User: The target is phosphoribosyl-AMP cyclohydrolase from Candidatus Vidania fulgoroideae: MILRKFFWKKKIIPCIIKNNGRVIMQAWINKYCFFKTIYYNIIHFWSRSRKKIWIKGSTSLNFQIVKSISIDCDNDTFLINVKQINNICCHFIKKSCFNEIYKKNN

The starting nanobody, numbered sequentially along the chain, is: EVQLVESGGGLVQPGGSLRLSCAASGGAISSSNMGWFRQAPGKEREFVAAIIPRNGYTAYADSVKGRFTISADNSKNTAYLQMNSLKPEDTAVYYCAKKRSPDALDWGQGTLVTVSS

Co-folded model of the target and the binder:
């Protein structure tokens, strides 16, 4: 795994979170958060607005457990497969934090 | 179903320390995630700290990081919250909680911590 050379030129890297084959959210991760994520197998995000680590699921004690981490072909976006047992994403009863706003029909 | 009993609350001066205990019965403390929450008068209950006993992972709210330490002793079936450098803003009823299912927590009855001169 090439952890230190390519990924951290940008200081923070966007990550796409997938659970059970479904993209559920997008967030950001810095080098320190990545180390904690790998070490504990629990996702640690970087809050750009608060400039602090945040961990999803603390209020329900349902943390996002890492199953795999992938990088895109340009080495600038992580795809992270997780297990999360609680209700869906984002504090709402939804399958994903993403809503369809356009669909092309023929 | 796990029963949780908190103890160790009390009156303490600013800058002081307290150690809260959460004794579990009806199940092993190590069987699922545990945490501490608190509720000040007129405010919503907020997350304080959590532990995953299997791997020792701990997490803290920003307001308590560096001052509070969560731990668990499996032989005594008890979780702890060591609270150092206490501030008046830490005054609250402290609850321990243990994950029962994906959608539910088991709660203790709470212990009052008052930080005042």
């Amino acid at each position: 795994m090439i952890l230190r050379k390519f990924f951290w030129k940008k200081k923070i890297i966007p990550c796409i979170i997938k659970n059970n084959g479904r993209v559920i959210m997008q967030a950001w991760i810095n080098k320190y958060c990545f180390f904690k994520t790998i070490y504990y197998n629990i996702i640690h995000f970087w809050s750009r607005s608060r400039k602090k680590i945040w961990i999803k699921g603390s209020t329900s004690l349902n943390f996002q457990i890492v199953k795999s981490i992938s990088i895109d072909c340009d080495n600038d976006t992580f795809l992270i497969n997780v297990k999360q047992i609680n209700n869906i994403c984002c504090h709402f009863i939804k399958k994903s934090c993403f809503n369809e706003i356009y669909k092309k029909n023929n | 179903e796990v029963q949780l009993v908190e103890s160790g609350g009390g009156l303490v001066q600013p800058g002081g320390s307290l150690r809260l205990s959460c004794a579990a019965s009806g199940g092993a403390i190590s069987s699922s995630n545990m945490g501490w929450f608190r509720q000040a008068p007129g405010k919503e209950r907020e997350f304080v700290a959590a532990i995953i006993p299997r791997n020792g992972y701990t997490a803290y709210a920003d307001s308590v990081k560096g001052r509070f330490t969560i731990s668990a002793d499996n032989s005594k079936n008890t979780a702890y919250l060591q609270m150092n450098s206490l501030k008046p803003e830490d005054t609250a009823v402290y609850y321990c909680a243990k994950k029962r299912s994906p959608d539910a927590l088991d709660w203790g009855q709470g212990t009052l911590v008052t930080v005042s001169s």

Advisor: All structures and changes in binding here come from computation, not experiment.

User: What does N33L/I52Y do?

Advisor: Binder N33, in CDR1, hydrogen-bonds to the backbone of target L61, while I52, in CDR2, rests against target I42 and F63. The pair is predicted to diminish binding, so the starting design remains the current lead. No reliable complex emerges. Leucine cannot make that hydrogen bond and tyrosine may be too bulky, but their effects cannot be separated.

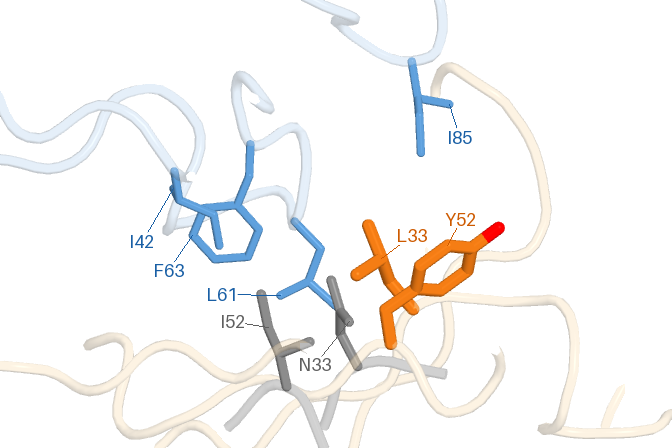
N33L/I52Y near target I42, L61, F63 and I85, with old side chains gray, new ones orange and target residues blue. Throughout, dashed lines are the polar contacts of just the one model drawn; the text counts only contacts that most of the models share.

User: And D103R?

Advisor: Binder D103, in CDR3, only grazes target N87. The candidate comes out far ahead in the prediction and becomes the current lead. R103 lies against target I93, plausibly because its long aliphatic stem reaches a nonpolar surface that aspartate cannot. Other contacts shift too: binder F47 gains target F63, and binder Y57 trades target Y40 and H44 for N41. The benefit may therefore extend beyond one contact.

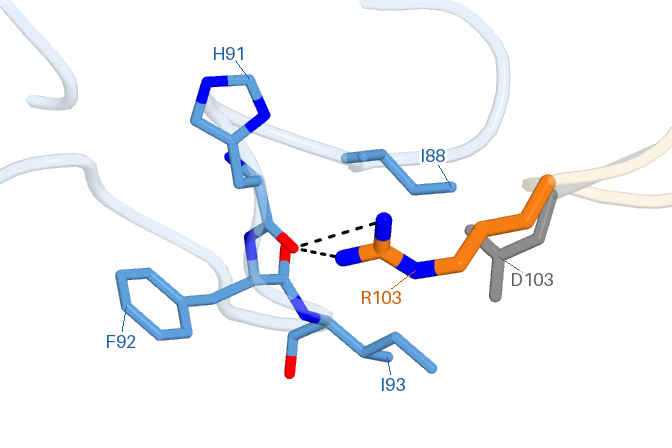
D103R near target I88, H91, F92 and I93, with the old binder laid onto the new pose.

User: How does Y57H fare?

Advisor: Binder Y57, in CDR2, now touches target N41 and I65. With histidine, predicted binding is reduced. H57 hydrogen-bonds to N41 but loses I65, and the bond from binder K65 to target Y32 disappears. Nonpolar contact seems to matter more here than an added hydrogen bond.

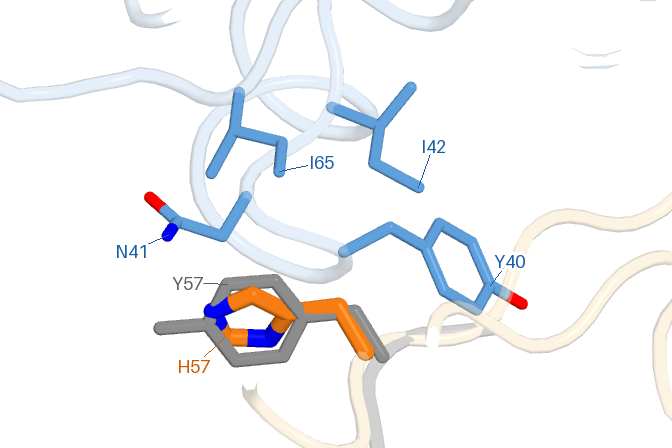
Y57H beside target Y40, N41, I42 and I65.

User: What about Y57L/K99Q?

Advisor: Binder Y57 meets target N41 and I65, and K99, in CDR3, leans on target L61. Together the substitutions are predicted to be beneficial, and both join R103 in the current lead. L57 keeps tyrosine's contacts and adds target I42. Q99 stays against L61 and hydrogen-bonds to target N62 and the backbone of S60 and L61. Leucine suits the isoleucines, and an amide can both donate and accept bonds along the loop, so either could be responsible.

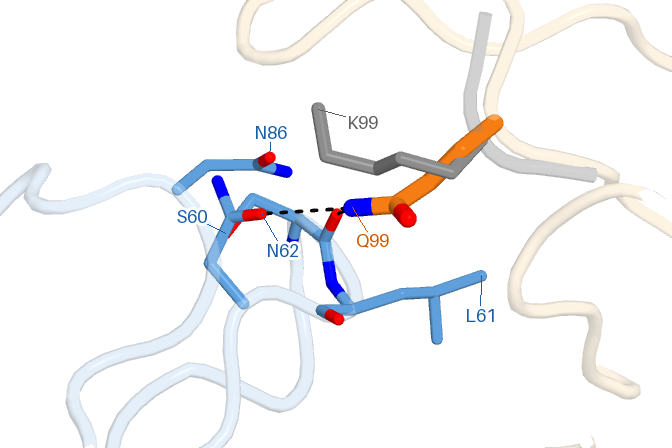
K99Q beside target S60, L61, N62 and N86.

User: What happens with G35Y/P102K?

Advisor: Binder G35, in CDR1, scarcely reaches target L61. P102, in CDR3, sits against target N86 and I88, with its backbone hydrogen-bonded to target N62. This candidate is much less likely to bind, by the model, and has no dependable placement. Tyrosine may not fit where glycine was, or losing proline may loosen CDR3.

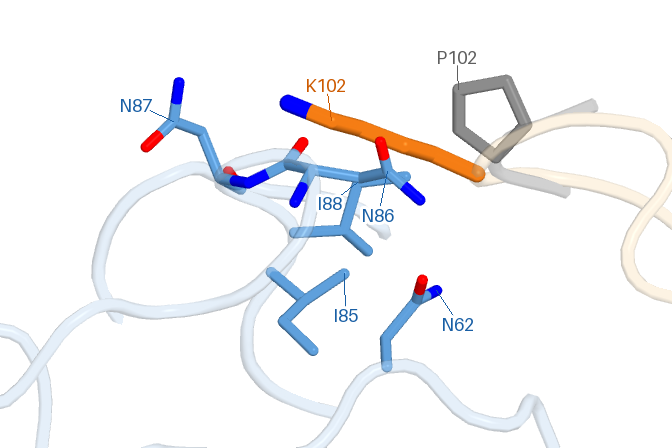
P102K near target N62, I85, N86, N87 and I88, with the variant laid onto the earlier pose.

User: What about I52F alone?

Advisor: Binder I52 touches target I42, F63 and I85. The substitution is predicted to be deleterious. F52 exchanges I42 for target L61, while binder N33 loses its hold on L61 and binder A50 leaves target F63. The ring appears to displace useful neighbors, and new framework contacts do not compensate.

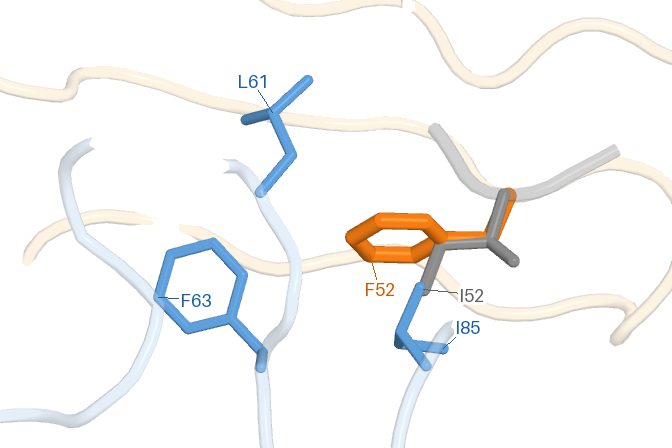
I52F near target L61, F63 and I85, with the old binder laid onto the new pose.

User: And L57Q?

Advisor: Binder L57 nestles against target N41, I42 and I65. Predicted binding is sharply reduced. Q57 keeps I42 and hydrogen-bonds to the backbone of target Y40 and N41, but I65 is lost, and binder I52 and N55 shed contacts too. As with histidine, polar bonds seem a poor replacement for covering I65.

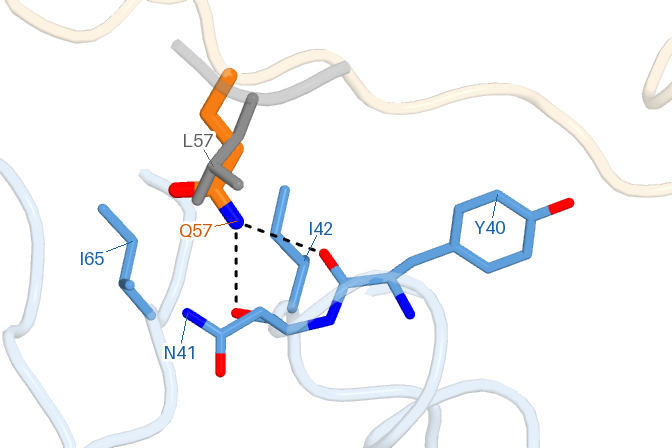
L57Q beside target Y40, N41, I42 and I65.

User: How does Q99D/L105Y compare?

Advisor: Binder Q99 hydrogen-bonds along target S60, L61 and N62, and L105, also in CDR3, touches L61. The pair falls far behind in the prediction, with no trustworthy complex. Aspartate is shorter and cannot donate hydrogen bonds, while tyrosine might crowd L61. Either could explain the loss.

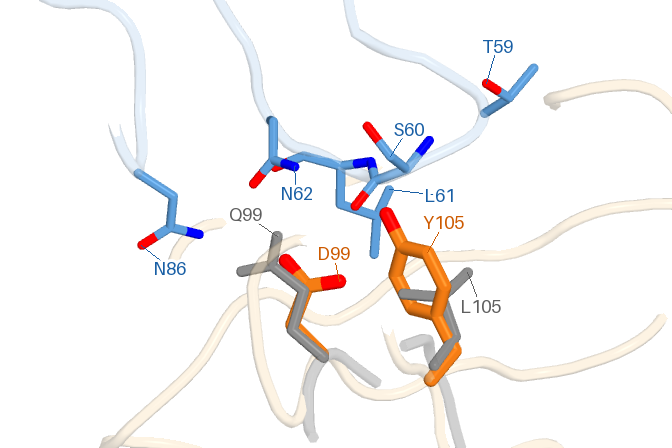
Q99D/L105Y near target T59, S60, L61, N62 and N86, with the variant laid onto the earlier pose.

User: What does I52L/T58Y do?

Advisor: Binder I52 contacts target I42, F63 and I85, whereas T58, also in CDR2, just skims target Y40 and I42. The combination is predicted to boost binding, and the current lead takes on both. L52 keeps I42 and F63 and swaps I85 for target I65, while Y58 remains as peripheral as threonine. Leucine's branching may fit this nonpolar patch better, though the contacts do not establish which substitution helps.

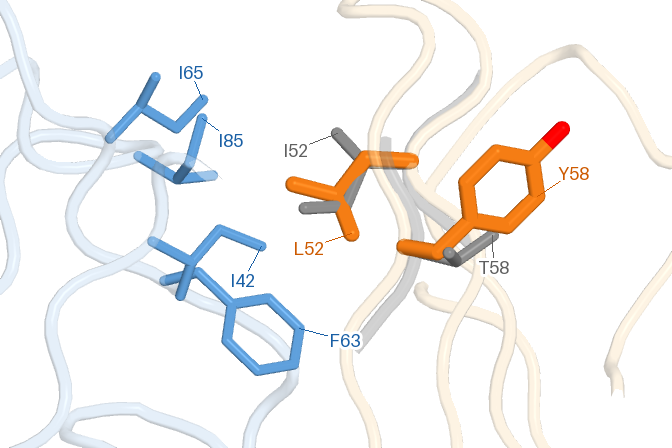
I52L/T58Y near target I42, F63, I65 and I85.

User: And Y58T/Q99N?

Advisor: Binder Y58 only brushes target Y40 and I42, while Q99 bonds to target S60, L61 and N62. The candidate comes out behind in the prediction. The restored T58 is still marginal, and N99 retains only the bond to the S60 backbone. Asparagine, one carbon shorter, probably cannot span the loop, although the reversion may also contribute.

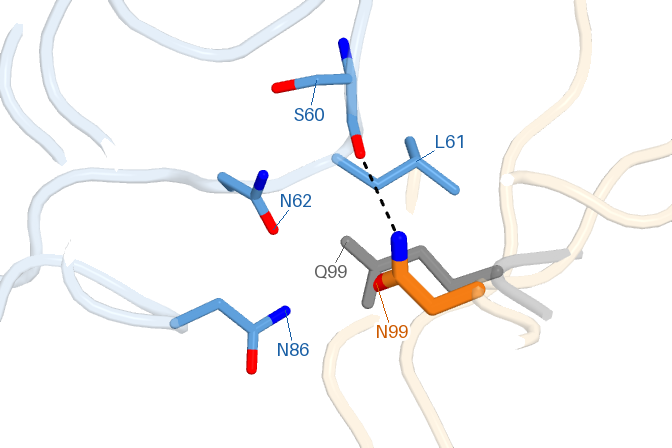
Q99N beside target S60, L61, N62 and N86.

User: What is the effect of L52S?

Advisor: Binder L52 covers target I42, F63 and I65. Serine is predicted to diminish binding greatly. S52 loses all three and hardly reaches target I85. Nearby contacts rearrange, with binder N55 bonding to target K83, but a small polar side chain probably leaves the hydrophobic patch unfilled.

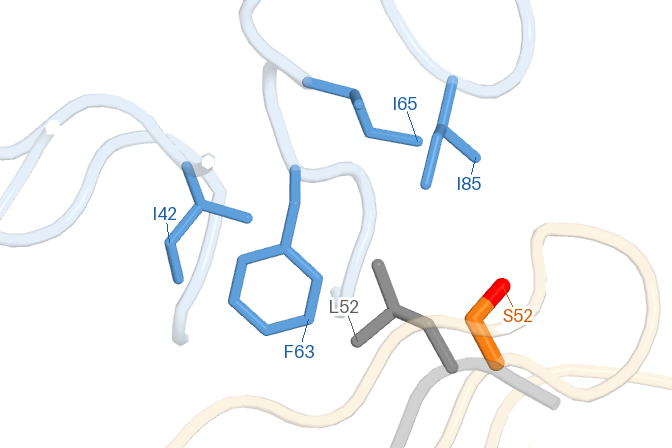
L52S beside target I42, F63, I65 and I85.

User: What about L52Y/L105K?

Advisor: Binder L52 sits against target I42, F63 and I65, and L105 against target L61. By the model, this candidate is far less likely to bind, and its position is unresolved. Tyrosine may overfill the first site, and lysine would bring a charge beside nonpolar L61. Neither is tested alone.

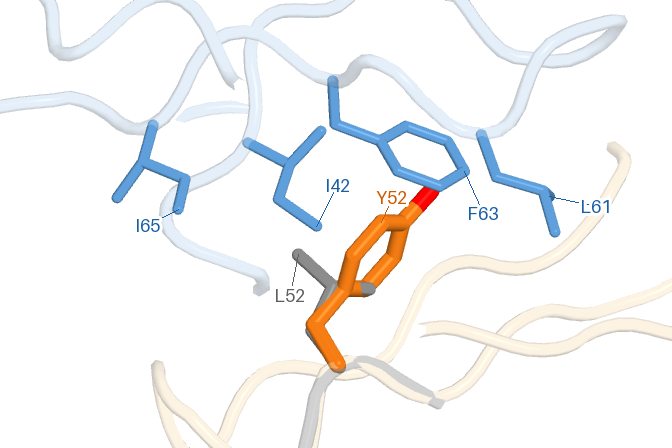
L52Y near target I42, L61, F63 and I65, with the variant laid onto the earlier pose.

User: And G35R/L105F?

Advisor: Both binder positions lie near target L61, G35 at the edge of contact and L105 directly against it. The pair is predicted to be strongly deleterious, and no convincing arrangement is found. Both side chains grow, so crowding around L61 is a plausible cause.

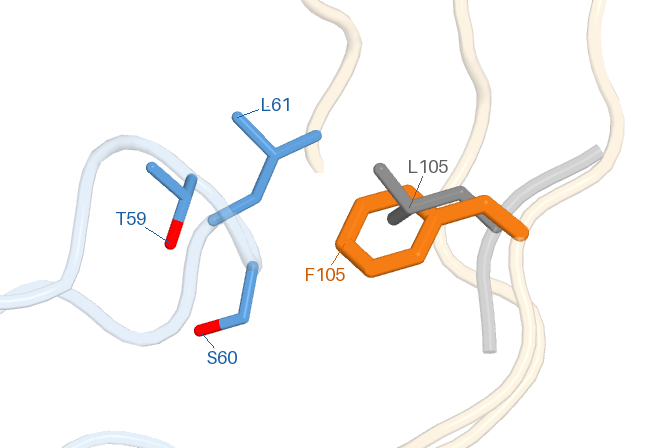
L105F near target T59, S60 and L61, with the variant laid onto the earlier pose.

User: How does L52F/R103Q fare?

Advisor: Binder L52 contacts target I42, F63 and I65, and R103 contacts target I93. Predicted binding is greatly reduced. F52 again shifts toward target L61 and I85, and binder N33 and A50 lose their contacts as before. Q103 still touches I93. The repeated disturbance suggests the ring is a problem, but leaves arginine's own contribution uncertain.

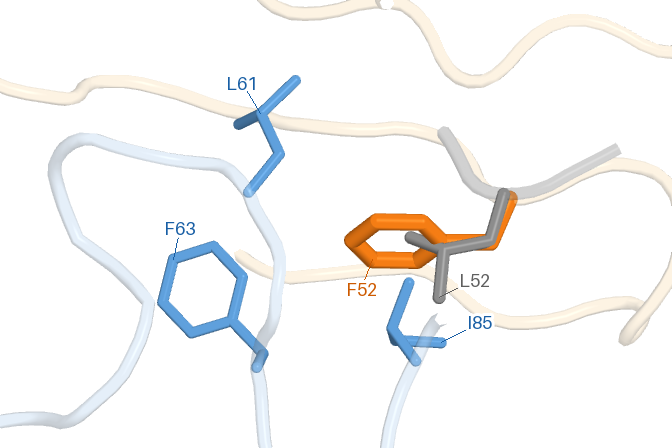
L52F near target L61, F63 and I85, with the old binder laid onto the new pose.

User: What happens with N33F/L52Y?

Advisor: Binder N33 touches target L61 and bonds to its backbone, while L52 meets target I42, F63 and I65. This candidate is less likely to bind, by the model. F33 spreads over all four residues and target I85, but Y52 finds no stable partner and binder L57 loses target N41 and I42. The two rings may compete for one patch, and the backbone bond is gone as well.

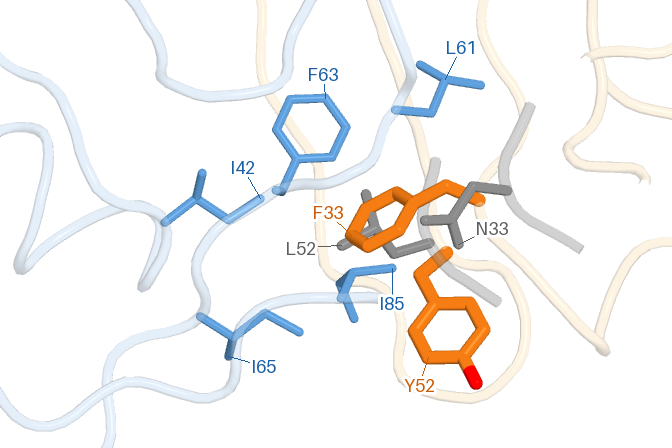
N33F/L52Y beside target I42, L61, F63, I65 and I85.

User: And L52F/Q99Y?

Advisor: Binder L52 fills the patch at target I42, F63 and I65, and Q99 bonds along target S60 to N62. The prediction puts this pair far behind, without a credible bound structure. Phenylalanine at 52 is already unfavorable, and tyrosine is unlikely to reproduce glutamine's several hydrogen bonds.

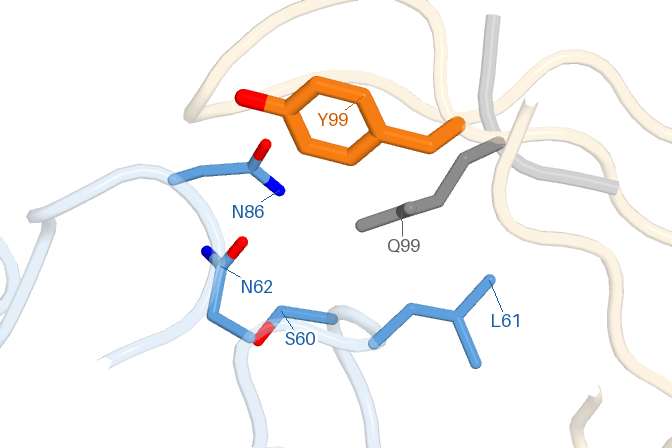
Q99Y beside target S60, L61, N62 and N86.

User: What does L57N/L105F do?

Advisor: Binder L57 touches target N41, I42 and I65, and L105 touches target L61. These substitutions are predicted to diminish binding substantially. N57 keeps I42 and bonds to the backbone of target Y40, while F105 contacts target S60 and L61. Binder positions 52, 55 and 57 all lose I65, and the salt bridge from binder D62 to target K36 breaks. This resembles the other polar substitutions at 57, though F105 may share the blame.

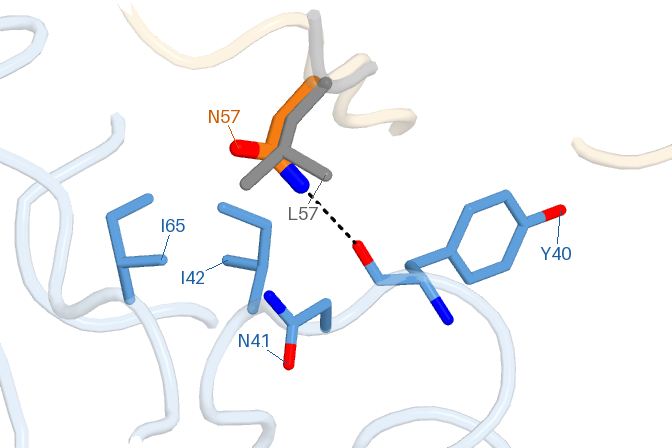
L57N beside target Y40, N41, I42 and I65.

User: What about N33L/P102Q?

Advisor: Binder N33 bonds to the backbone of target L61. P102 rests on target N86 and makes a backbone bond to target N62. Predicted binding is much reduced. L33 touches L61 without the hydrogen bond, while Q102 keeps proline's contacts and adds target I88. The contacts hardly explain so large a drop, but the missing bond or a more flexible CDR3 could contribute.

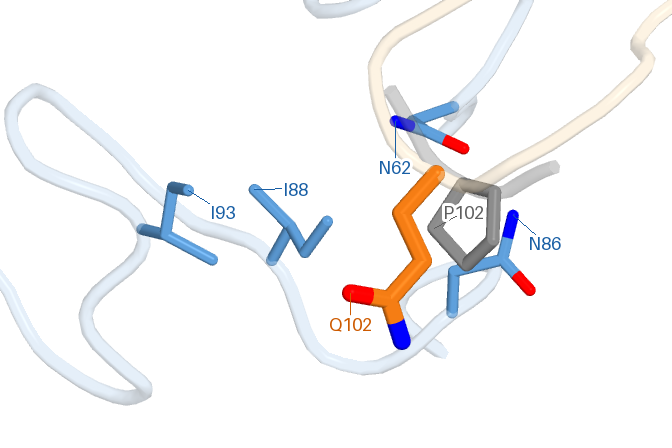
P102Q beside target N62, N86, I88 and I93.

User: Which design is best overall?

Advisor: The current lead, I52L/Y57L/T58Y/K99Q/D103R, has a confidently modelled interface and comes out far ahead of the starting design in the prediction: EVQLVESGGGLVQPGGSLRLSCAASGGAISSSNMGWFRQAPGKEREFVAAILPRNGLYAYADSVKGRFTISADNSKNTAYLQMNSLKPEDTAVYYCAKQRSPRALDWGQGTLVTVSS

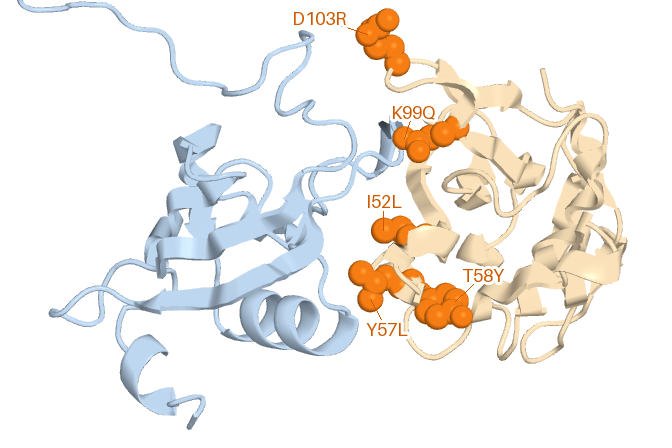
The whole final complex, with the target pale blue, the binder pale orange and side chains that differ from the start as orange spheres.

User: What does this target want from a binder?

Advisor: The predictions favor medium-sized aliphatic side chains over target I42, F63 and I65, supplied by binder L52 and L57. Along the target loop from S60 to N62, they favor well-placed hydrogen bonds from binder N33, Q99 and the backbone of P102, with binder F37 and L105 against target L61. Arginine at binder 103, reaching target I93, gives the clearest predicted gain from one substitution. Binder F47 adds contact with target F63, and binder D62 pairs with target K36. The role of binder Y58 remains unexplained.

The predictions disfavor aromatic rings or serine at binder 52 and small or medium polar side chains at 57, even when these add hydrogen bonds. They also favor keeping binder N33, G35, Q99, P102 and L105, although that evidence comes entirely from paired substitutions.